User: The target is diaminopimelate epimerase from Spirochaetota, possibly just one domain of it.

Target sequence: MGNLMMKFKVEEIHLASRIGSGTLDVLGTPALIGFMEKTASSYAKTLVSQEKTTVGTKIEMEHLKPSKLDDEIEIEIFPENINDKTMFFKITAYCHSEIVGKASHTRAVIDILKFKEKNNLF

Starting minibinder: SEEEEEFEEEFGMDPEIAIRMGLNFFEELQEERDPDESDEEFEERIEEEFRKQFSDPFADFMLRELKKRLGQ

Here is the predicted structure of the unmutated complex.
Amino acid sequence: MGNLMMKFKVEEIHLASRIGSGTLDVLGTPALIGFMEKTASSYAKTLVSQEKTTVGTKIEMEHLKPSKLDDEIEIEIFPENINDKTMFFKITAYCHSEIVGKASHTRAVIDILKFKEKNNLF
Amino acid sequence: SEEEEEFEEEFGMDPEIAIRMGLNFFEELQEERDPDESDEEFEERIEEEFRKQFSDPFADFMLRELKKRLGQ
């Protein structure tokens, strides 16, 4: 209850038929993963110094119930095992107060400038 | 503060994390601000964007703390 911190409206760009991850006009699994990672990334950014950020390295998600256009998805995260190199999260997604997805997610802490230079990013 | 203690008790989260998330989100909104947008239009958009992105209880807390830190 008290850990529902971010919410996302299902829009046409998030539908499986639009993404190409399925044929139905329901929230695509990749988009739900995107909502989960956006929430975890936002939280993780608060835990590192200005020259650092985090990047996702693993996510394992069960998409349990469909959601439709204009539904509102609420994301709950549970940080676990946070340190200066890695961060672990348990994540639950709700729609109409029902669980629609659950995930385990890992993020790596990186130095922004060093990461950009190593990978030829602008 | 009593408000921060109530937040932590209700949400099980360090209020400083929520405050920092709100400040980071505010910074993003400032960086993307339309140069033709008046200060009044921007203030309305800030509240609108917070309520779109965060659940209402979180948004309420974040906006209150943001206003305190901006001297409003």
């Amino acid at each position: 209850m008290g850990n529902l911190m971010m919410k996302f409206k299902v829009e046409e760009i998030h539908l499986a038929s639009r993404i190409g991850s399925g044929t139905l006009d329901v929230l695509g699994t990749p988009a739900l993963i995107g909502f989960m990672e956006k929430t975890a990334s936002s939280y993780a950014k608060t835990l590192v110094s200005q020259e650092k950020t985090t990047v996702g390295t693993k996510i394992e998600m069960e998409h349990l119930k469909p959601s439709k256009l204009d539904d509102e998805i609420e994301i709950e995260i549970f940080p676990e095992n946070i340190n200066d190199k890695t961060m672990f999260f348990k994540i639950t997604a709700y729609c109409h107060s029902e669980i629609v997805g659950k995930a385990s997610h890992t993020r790596a802490v990186i130095d922004i400038l060093k990461f950009k230079e190593k990978n030829n990013l602008f | 503060s009593e408000e921060e203690e109530e937040f932590e008790e209700e949400f099980g989260m360090d209020p400083e994390i929520a405050i920092r998330m709100g400040l980071n989100f505010f910074e993003e909104l400032q960086e993307e601000r339309d140069p033709d947008e008046s200060d009044e239009e921007f203030e309305e958009r800030i509240e609108e964007e917070f309520r779109k992105q965060f659940s209402d209880p979180f948004a309420d807390f974040m906006l209150r703390e943001l206003k305190k830190r901006l001297g409003q």

All complexes here are computer models, so both structures and binding outcomes are predicted rather than measured.

For the first round, would you expect F54Q+S55W to help this binder engage the target?

Advisor: No, it is predicted to hinder engagement severely, so the starting design remains the incumbent. In the binder's loop, Phe54 rests against target Met6, while Ser55 hydrogen-bonds to the backbone of target Leu4 and Met5. The variant has no reliable pose. Losing the aromatic ring or adding a bulky tryptophan could each be responsible.

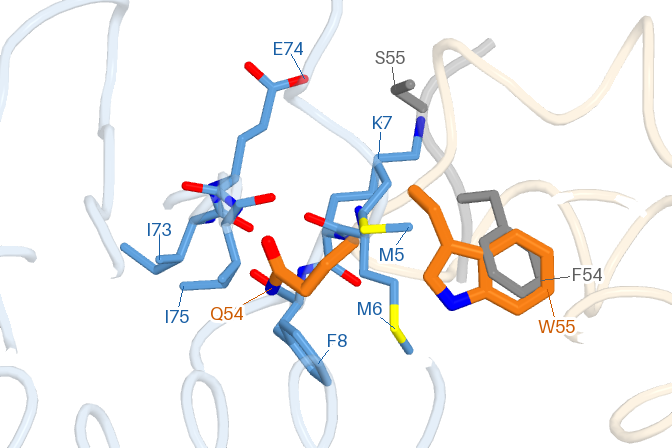
F54Q+S55W is overlaid on the earlier pose near target Met5, Met6 and Lys7, with old side chains gray, new ones orange and target residues blue. Here and below, any dashes link polar atoms that lie close in one sampled model; the discussion ignores those that don't recur across predictions.

User: In what direction, if any, would A18Y+R20K+S55D move binding?

Advisor: Upward, by prediction, and all three substitutions enter the incumbent. Binder Tyr18 brushes target Leu4 and Met5, where alanine had no steady contact, and Lys20 meets target Thr46 as arginine did. Binder Asp55 trades serine's hydrogen bonds for a salt bridge with target Lys7, despite the target's acidic Glu72 and Glu74 nearby. Packing also changes elsewhere, and no single substitution can take the credit.

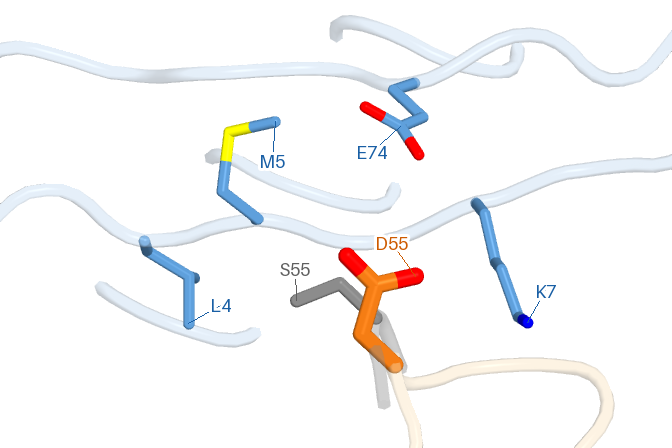
S55D is shown with target Leu4, Met5, Lys7 and Glu74.

User: R51I: good idea or bad idea for binding?

Advisor: Bad idea; predicted binding drops, and binder Arg51 stays. Arginine only grazes target Lys7, whereas the isoleucine variant makes a backbone hydrogen bond to it. However, binder Gln53 loses its packing against target Phe8, which may outweigh that gain.

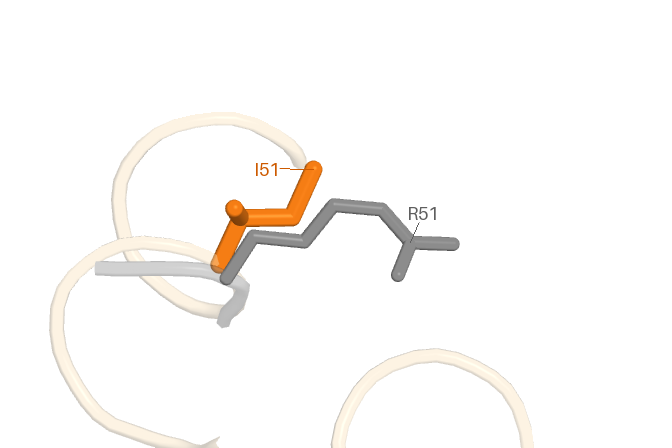
R51I is shown with no target residue close enough to draw.

User: Does I17T+M21Q+Q53W give better affinity than the incumbent has?

Advisor: No, far poorer predicted affinity, with no dependable placement on the target. In the incumbent, Ile17 contacts target Tyr43, Met21 contacts target Met6 and Thr46, and Gln53 lies against target Met6 and Phe8 while hydrogen-bonding to the target's Lys7 backbone. Making the helix face more polar could weaken its packing, and tryptophan may not fit where glutamine does.

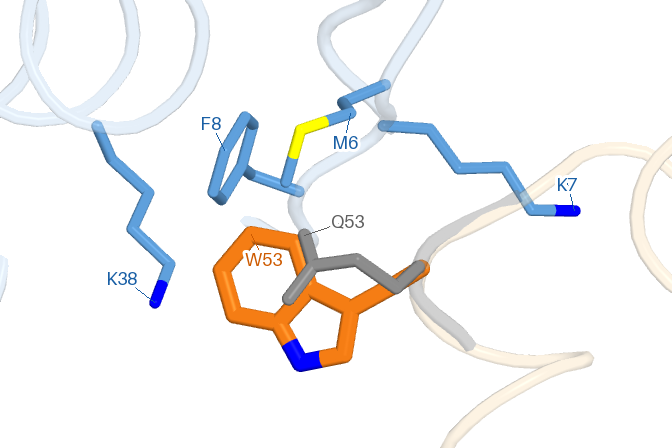
Q53W is overlaid on the earlier pose beside target Met6, Lys7, Phe8 and Lys38.

User: Any binding benefit from M21A?

Advisor: Yes, a large predicted benefit, and Ala21 is carried forward. Methionine in the binder's second helix packs against target Met6 and Thr46, while alanine only skims Thr46. Elsewhere, binder Met13 regains contact with target Met5, and binder Tyr18 gains a hydrogen bond to that residue's backbone. The smaller side chain plausibly lets its neighbors settle into place. A residue can make contacts and still be in the way.

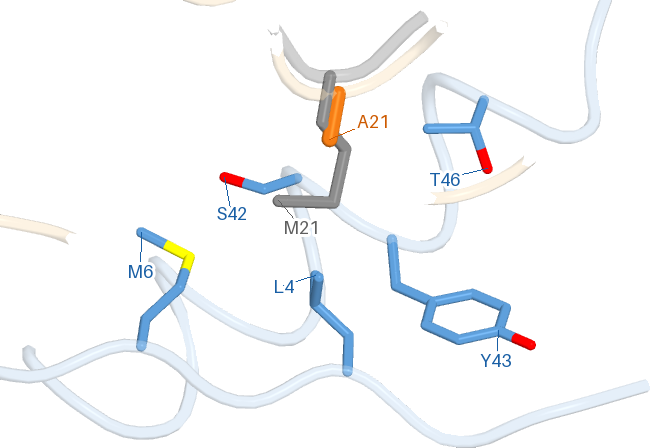
M21A is shown among target Leu4, Met6, Ser42, Tyr43 and Thr46.

User: After M13Q+K20P+A21Y, how well does this binder bind?

Advisor: Much less well than before, the prediction says, and no trustworthy pose emerges. The incumbent sets Met13 against target Met5, and Lys20 and Ala21 by target Thr46. Each substitution is suspect: glutamine makes a nonpolar contact polar, proline tends to break helices, and tyrosine adds bulk where trimming has just helped.

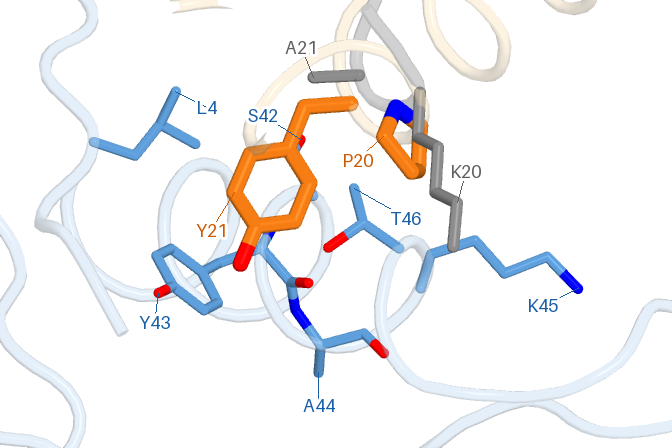
K20P+A21Y is overlaid on the earlier pose near target Leu4, Tyr43 and Thr46.

User: Would you expect Y18Q+N24L to help engagement?

Advisor: No, it is expected to hinder it, and neither is kept. Binder Tyr18 packs against target Leu4 and bonds to the target's Met5 backbone; glutamine bonds to the backbone of target Asn3 instead. Binder Met13 also loses target Met5. Binder Leu24 meets target Lys45 and Thr46 more fully than asparagine does, and Ala21 picks up target Leu4, but these gains apparently fall short.

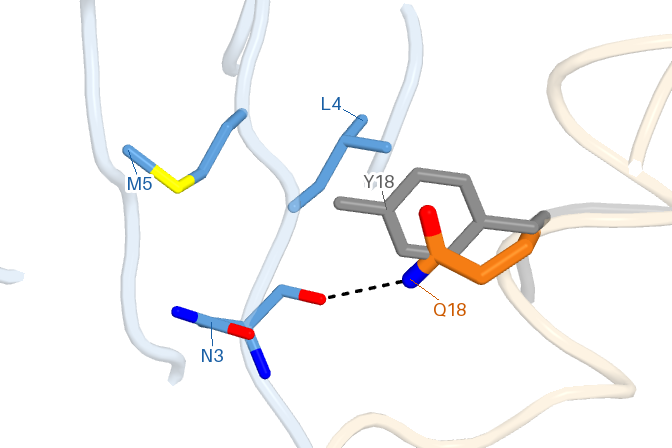
Y18Q is shown beside target Asn3, Leu4 and Met5.

User: Which way, if any, would F54D move binding?

Advisor: Steeply downward in the prediction, so Phe54 stays. Its ring lies against target Met6, and with aspartate the binder cannot be placed reliably. This round isolates the position, and suggests that a small charged group, costly to strip of water, is a poor partner for methionine's nonpolar side chain.

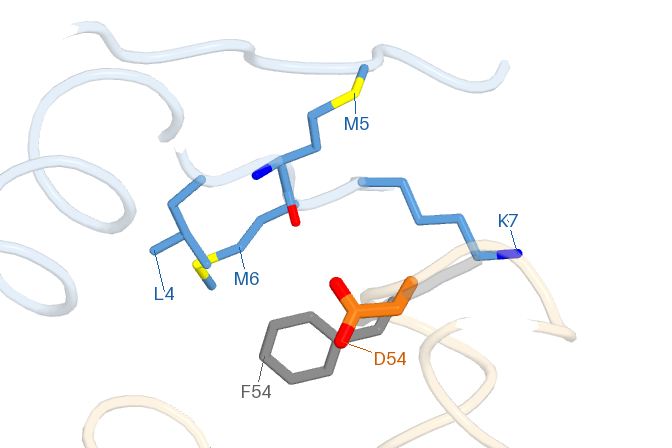
F54D is overlaid on the earlier pose along target Leu4 through Lys7.

User: Is I17L+K52A a good idea or a bad one for binding?

Advisor: A good idea; predicted affinity rises, and this becomes the incumbent. Binder Ile17 packs only against target Tyr43, whereas leucine also reaches target Leu4 and Thr46. Leucine branches farther from the backbone, which may suit this patch. Binder position 52 just grazes target Lys7 with either residue, so the contacts point to Leu17, though the pair is not separated here.

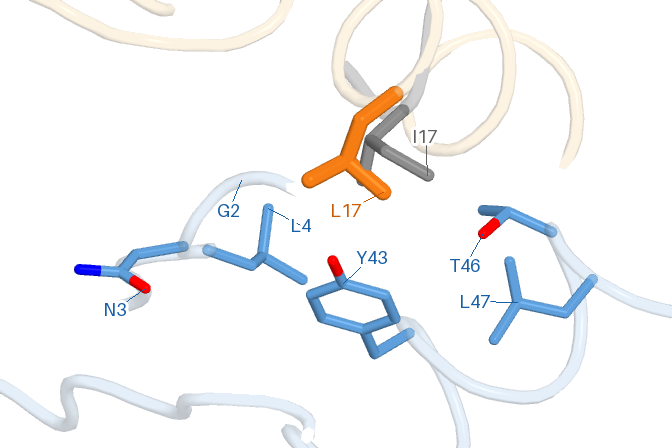
I17L is shown with target Leu4, Tyr43, Thr46 and Leu47.

User: Does D14L+F54W improve on the incumbent's affinity?

Advisor: No, computed affinity is poorer. Binder Leu14 lies against target Met1 and Gly2, where aspartate hardly reaches Gly2. Binder Trp54 keeps phenylalanine's contact with target Met6 and adds a hydrogen bond to the target's Met5 backbone. These richer contacts do not explain the decline, and both substitutions are dropped.

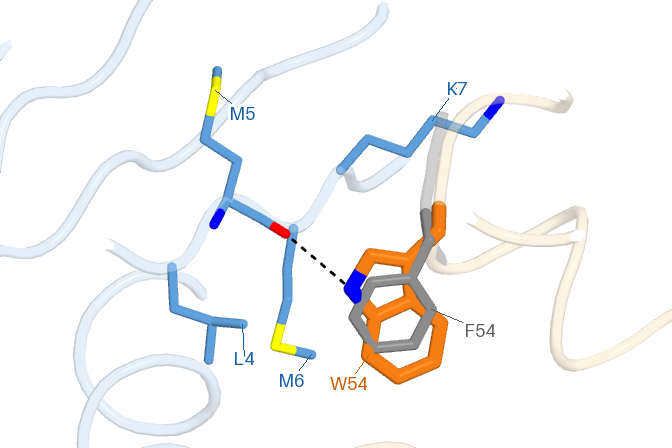
F54W is shown along target Leu4 through Lys7.

User: Any binding benefit from D55H?

Advisor: No predicted benefit and no harm, so binder Asp55 stays. Histidine gives up the salt bridge and instead rests against target Lys7 and Glu74. It also removes a negative charge near target Glu72 and Glu74, so lost attraction and relieved repulsion may cancel.

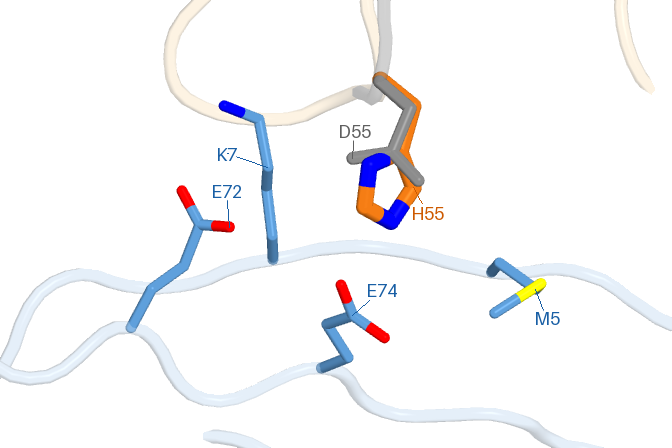
D55H is shown with target Met5, Lys7, Glu72 and Glu74.

User: After R51E+D55E, how well does it bind?

Advisor: About as well as before, by prediction, and the incumbent stands. Binder position 51 keeps its hydrogen bond to target Lys7 through the backbone, which may be why charge reversal is tolerated. Binder Glu55 loses aspartate's salt bridge while remaining near target Glu72 and Glu74, suggesting that the bridge is dispensable here.

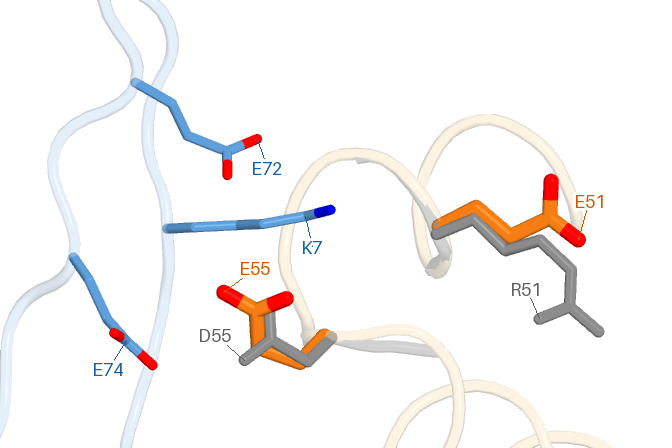
R51E+D55E is shown near target Lys7, Glu72 and Glu74.

User: Would you expect E27I+A52G+Q53D to help the binder engage?

Advisor: No, modelled engagement suffers greatly. Binder Gln53's packing and hydrogen bonds along target Met6, Lys7 and Phe8 vanish, as do the faint contacts of Glu27 with target Gln50 and Ala52 with target Lys7. The binder moves, breaking the salt bridges from its Glu28 to target Lys38 and its Asp55 to target Lys7. Aspartate may be too short and charged to replace glutamine, and glycine may loosen the third helix.

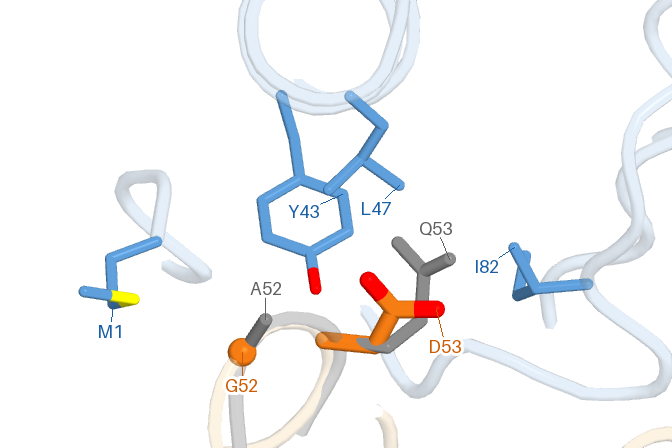
A52G+Q53D is shown with the old binder overlaid on the new pose, near target Met1, Tyr43, Leu47 and Ile82.

User: In what direction, if any, would D14L+L17Q move binding?

Advisor: Far downward, as computed. Binder Gln17 only skims target Thr46 and Leu47, replacing leucine's packing against target Leu4, Tyr43 and Thr46, and position 14 loses its light touch on target Gly2. The binder repositions, its Gly12 and Met13 finding new partners while its Tyr18 loses target Leu4 and Met5. D14L also appears in a milder loss, so the polar residue at 17 is the likelier cause.

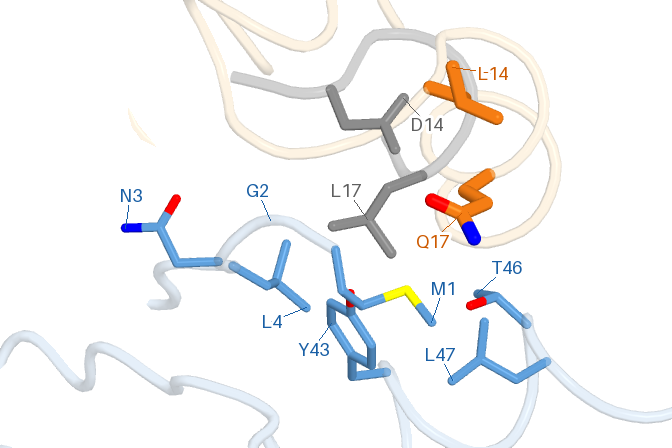
D14L+L17Q is shown with target Gly2, Leu4, Tyr43, Thr46 and Leu47.

User: L17I+D55S: good or bad for binding?

Advisor: Bad; predicted binding drops. Both substitutions restore starting residues. Binder Ile17 keeps target Tyr43 but loses Leu4 and Thr46, and binder Ser55 replaces the salt bridge with glancing contacts to target Lys7 and Glu74. Since other variants lose that bridge without harm, reduced packing at 17 seems the stronger explanation.

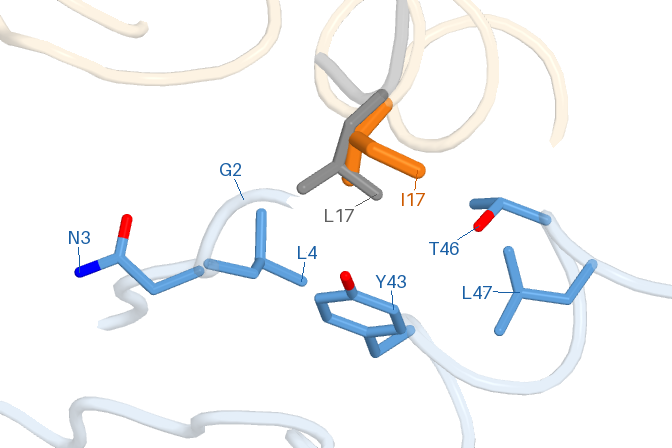
L17I is shown among target Leu4, Tyr43, Thr46 and Leu47.

User: Does E27H give better affinity than the incumbent has?

Advisor: No, about equal predicted affinity, so Glu27 remains. This residue in the binder's second helix scarcely reaches target Gln50, and histidine makes no lasting contact. The position appears peripheral.

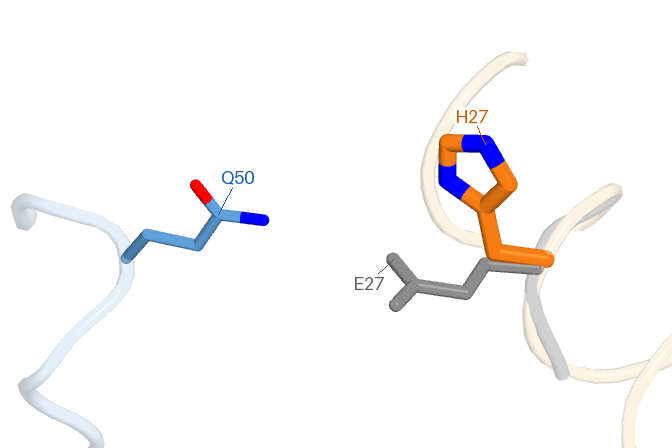
E27H is shown beside target Gln50.

User: Any binding benefit from L17I+Q53M+D55E?

Advisor: None; it is a predicted liability. Binder Ile17 again loses target Leu4 and Thr46. Binder Met53 preserves the packing against target Met6 and Phe8 and the backbone pairing with target Lys7, but lacks glutamine's side-chain hydrogen bond. Binder Glu55 keeps the salt bridge this time. The loss could plausibly come from 17, 53 or both.

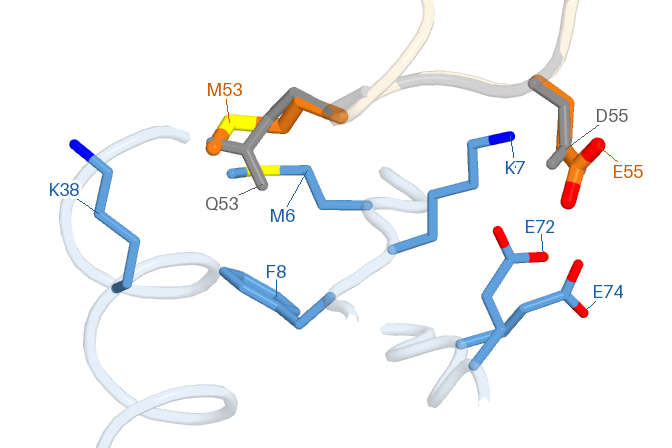
Q53M+D55E is shown with target Met6, Lys7, Phe8, Glu72 and Glu74.

User: After Y18V+E27L+F54V, how well does this binder bind?

Advisor: Far less well, by prediction, with no credible pose. Valine is probably too short to replace either binder Tyr18, against target Leu4 and Met5, or binder Phe54, against target Met6. Being nonpolar may not suffice without reach. Binder Glu27, with its marginal contact to target Gln50, is a less likely cause.

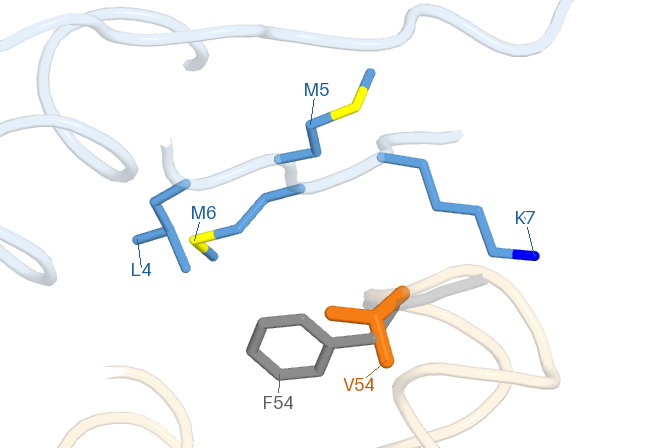
F54V is overlaid on the earlier pose beside target Leu4 through Lys7.

User: Would you expect Y18R+A21G to help engagement?

Advisor: No, it is expected to hinder it badly, leaving the binder's placement uncertain. Arginine puts a flexible, charged side chain where binder Tyr18 covers target Leu4 and bonds to the target's Met5 backbone. Glycine removes binder Ala21's light contacts with target Leu4 and Thr46 and may destabilize the helix. Their effects cannot be separated.

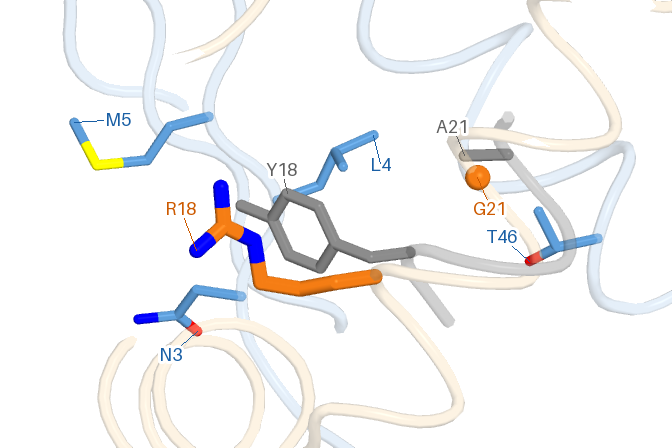
Y18R+A21G is overlaid on the earlier pose near target Asn3, Leu4, Met5 and Thr46.

User: Which design is best overall, and what does this target want from a binder?

Advisor: The best carries I17L+A18Y+R20K+M21A+K52A+S55D. It is predicted to bind far better than the start, with a confidently modelled interface.

Its sequence: SEEEEEFEEEFGMDPELYIKAGLNFFEELQEERDPDESDEEFEERIEEEFRAQFDDPFADFMLRELKKRLGQ

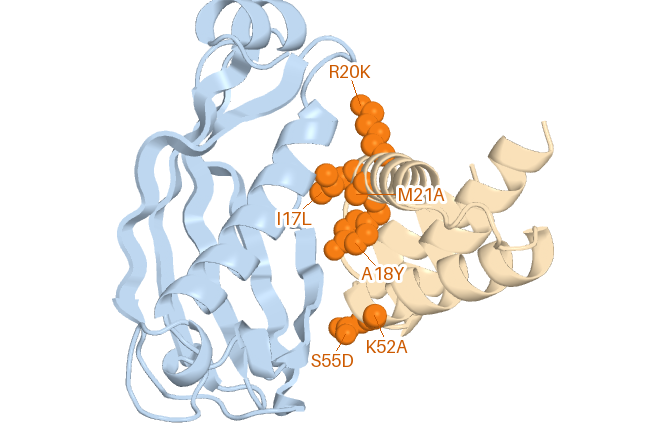
The whole final complex is shown with the target pale blue, the binder pale orange and side chains that differ from the start as orange spheres.

The predictions favor a binder that holds both the target strand from Leu4 to Phe8 and the target helix bearing Tyr43 and Thr46. On the binder's second helix, they favor leucine at 17 to span these surfaces, tyrosine at 18 to combine packing with a hydrogen bond to the target backbone, and a small alanine at 21, the only gain traced to a single substitution. Binder Met13 against target Asn3 and Met5, Lys20 against target Thr46, and Glu28 paired with target Lys38 complete that side.

Along the strand, they favor binder Gln53, which both packs and hydrogen-bonds, and Phe54 against target Met6. Binder position 55 is more forgiving, accepting histidine as well as aspartate, and 27 also accepts histidine.

They argue against aspartate at binder position 54, isoleucine at 51 and methionine's bulk at 21. Less directly, because the substitutions come in groups, they also disfavor polar residues at 17, losing the ring at 18, replacing Gln53, and putting proline or glycine in the contacting helices.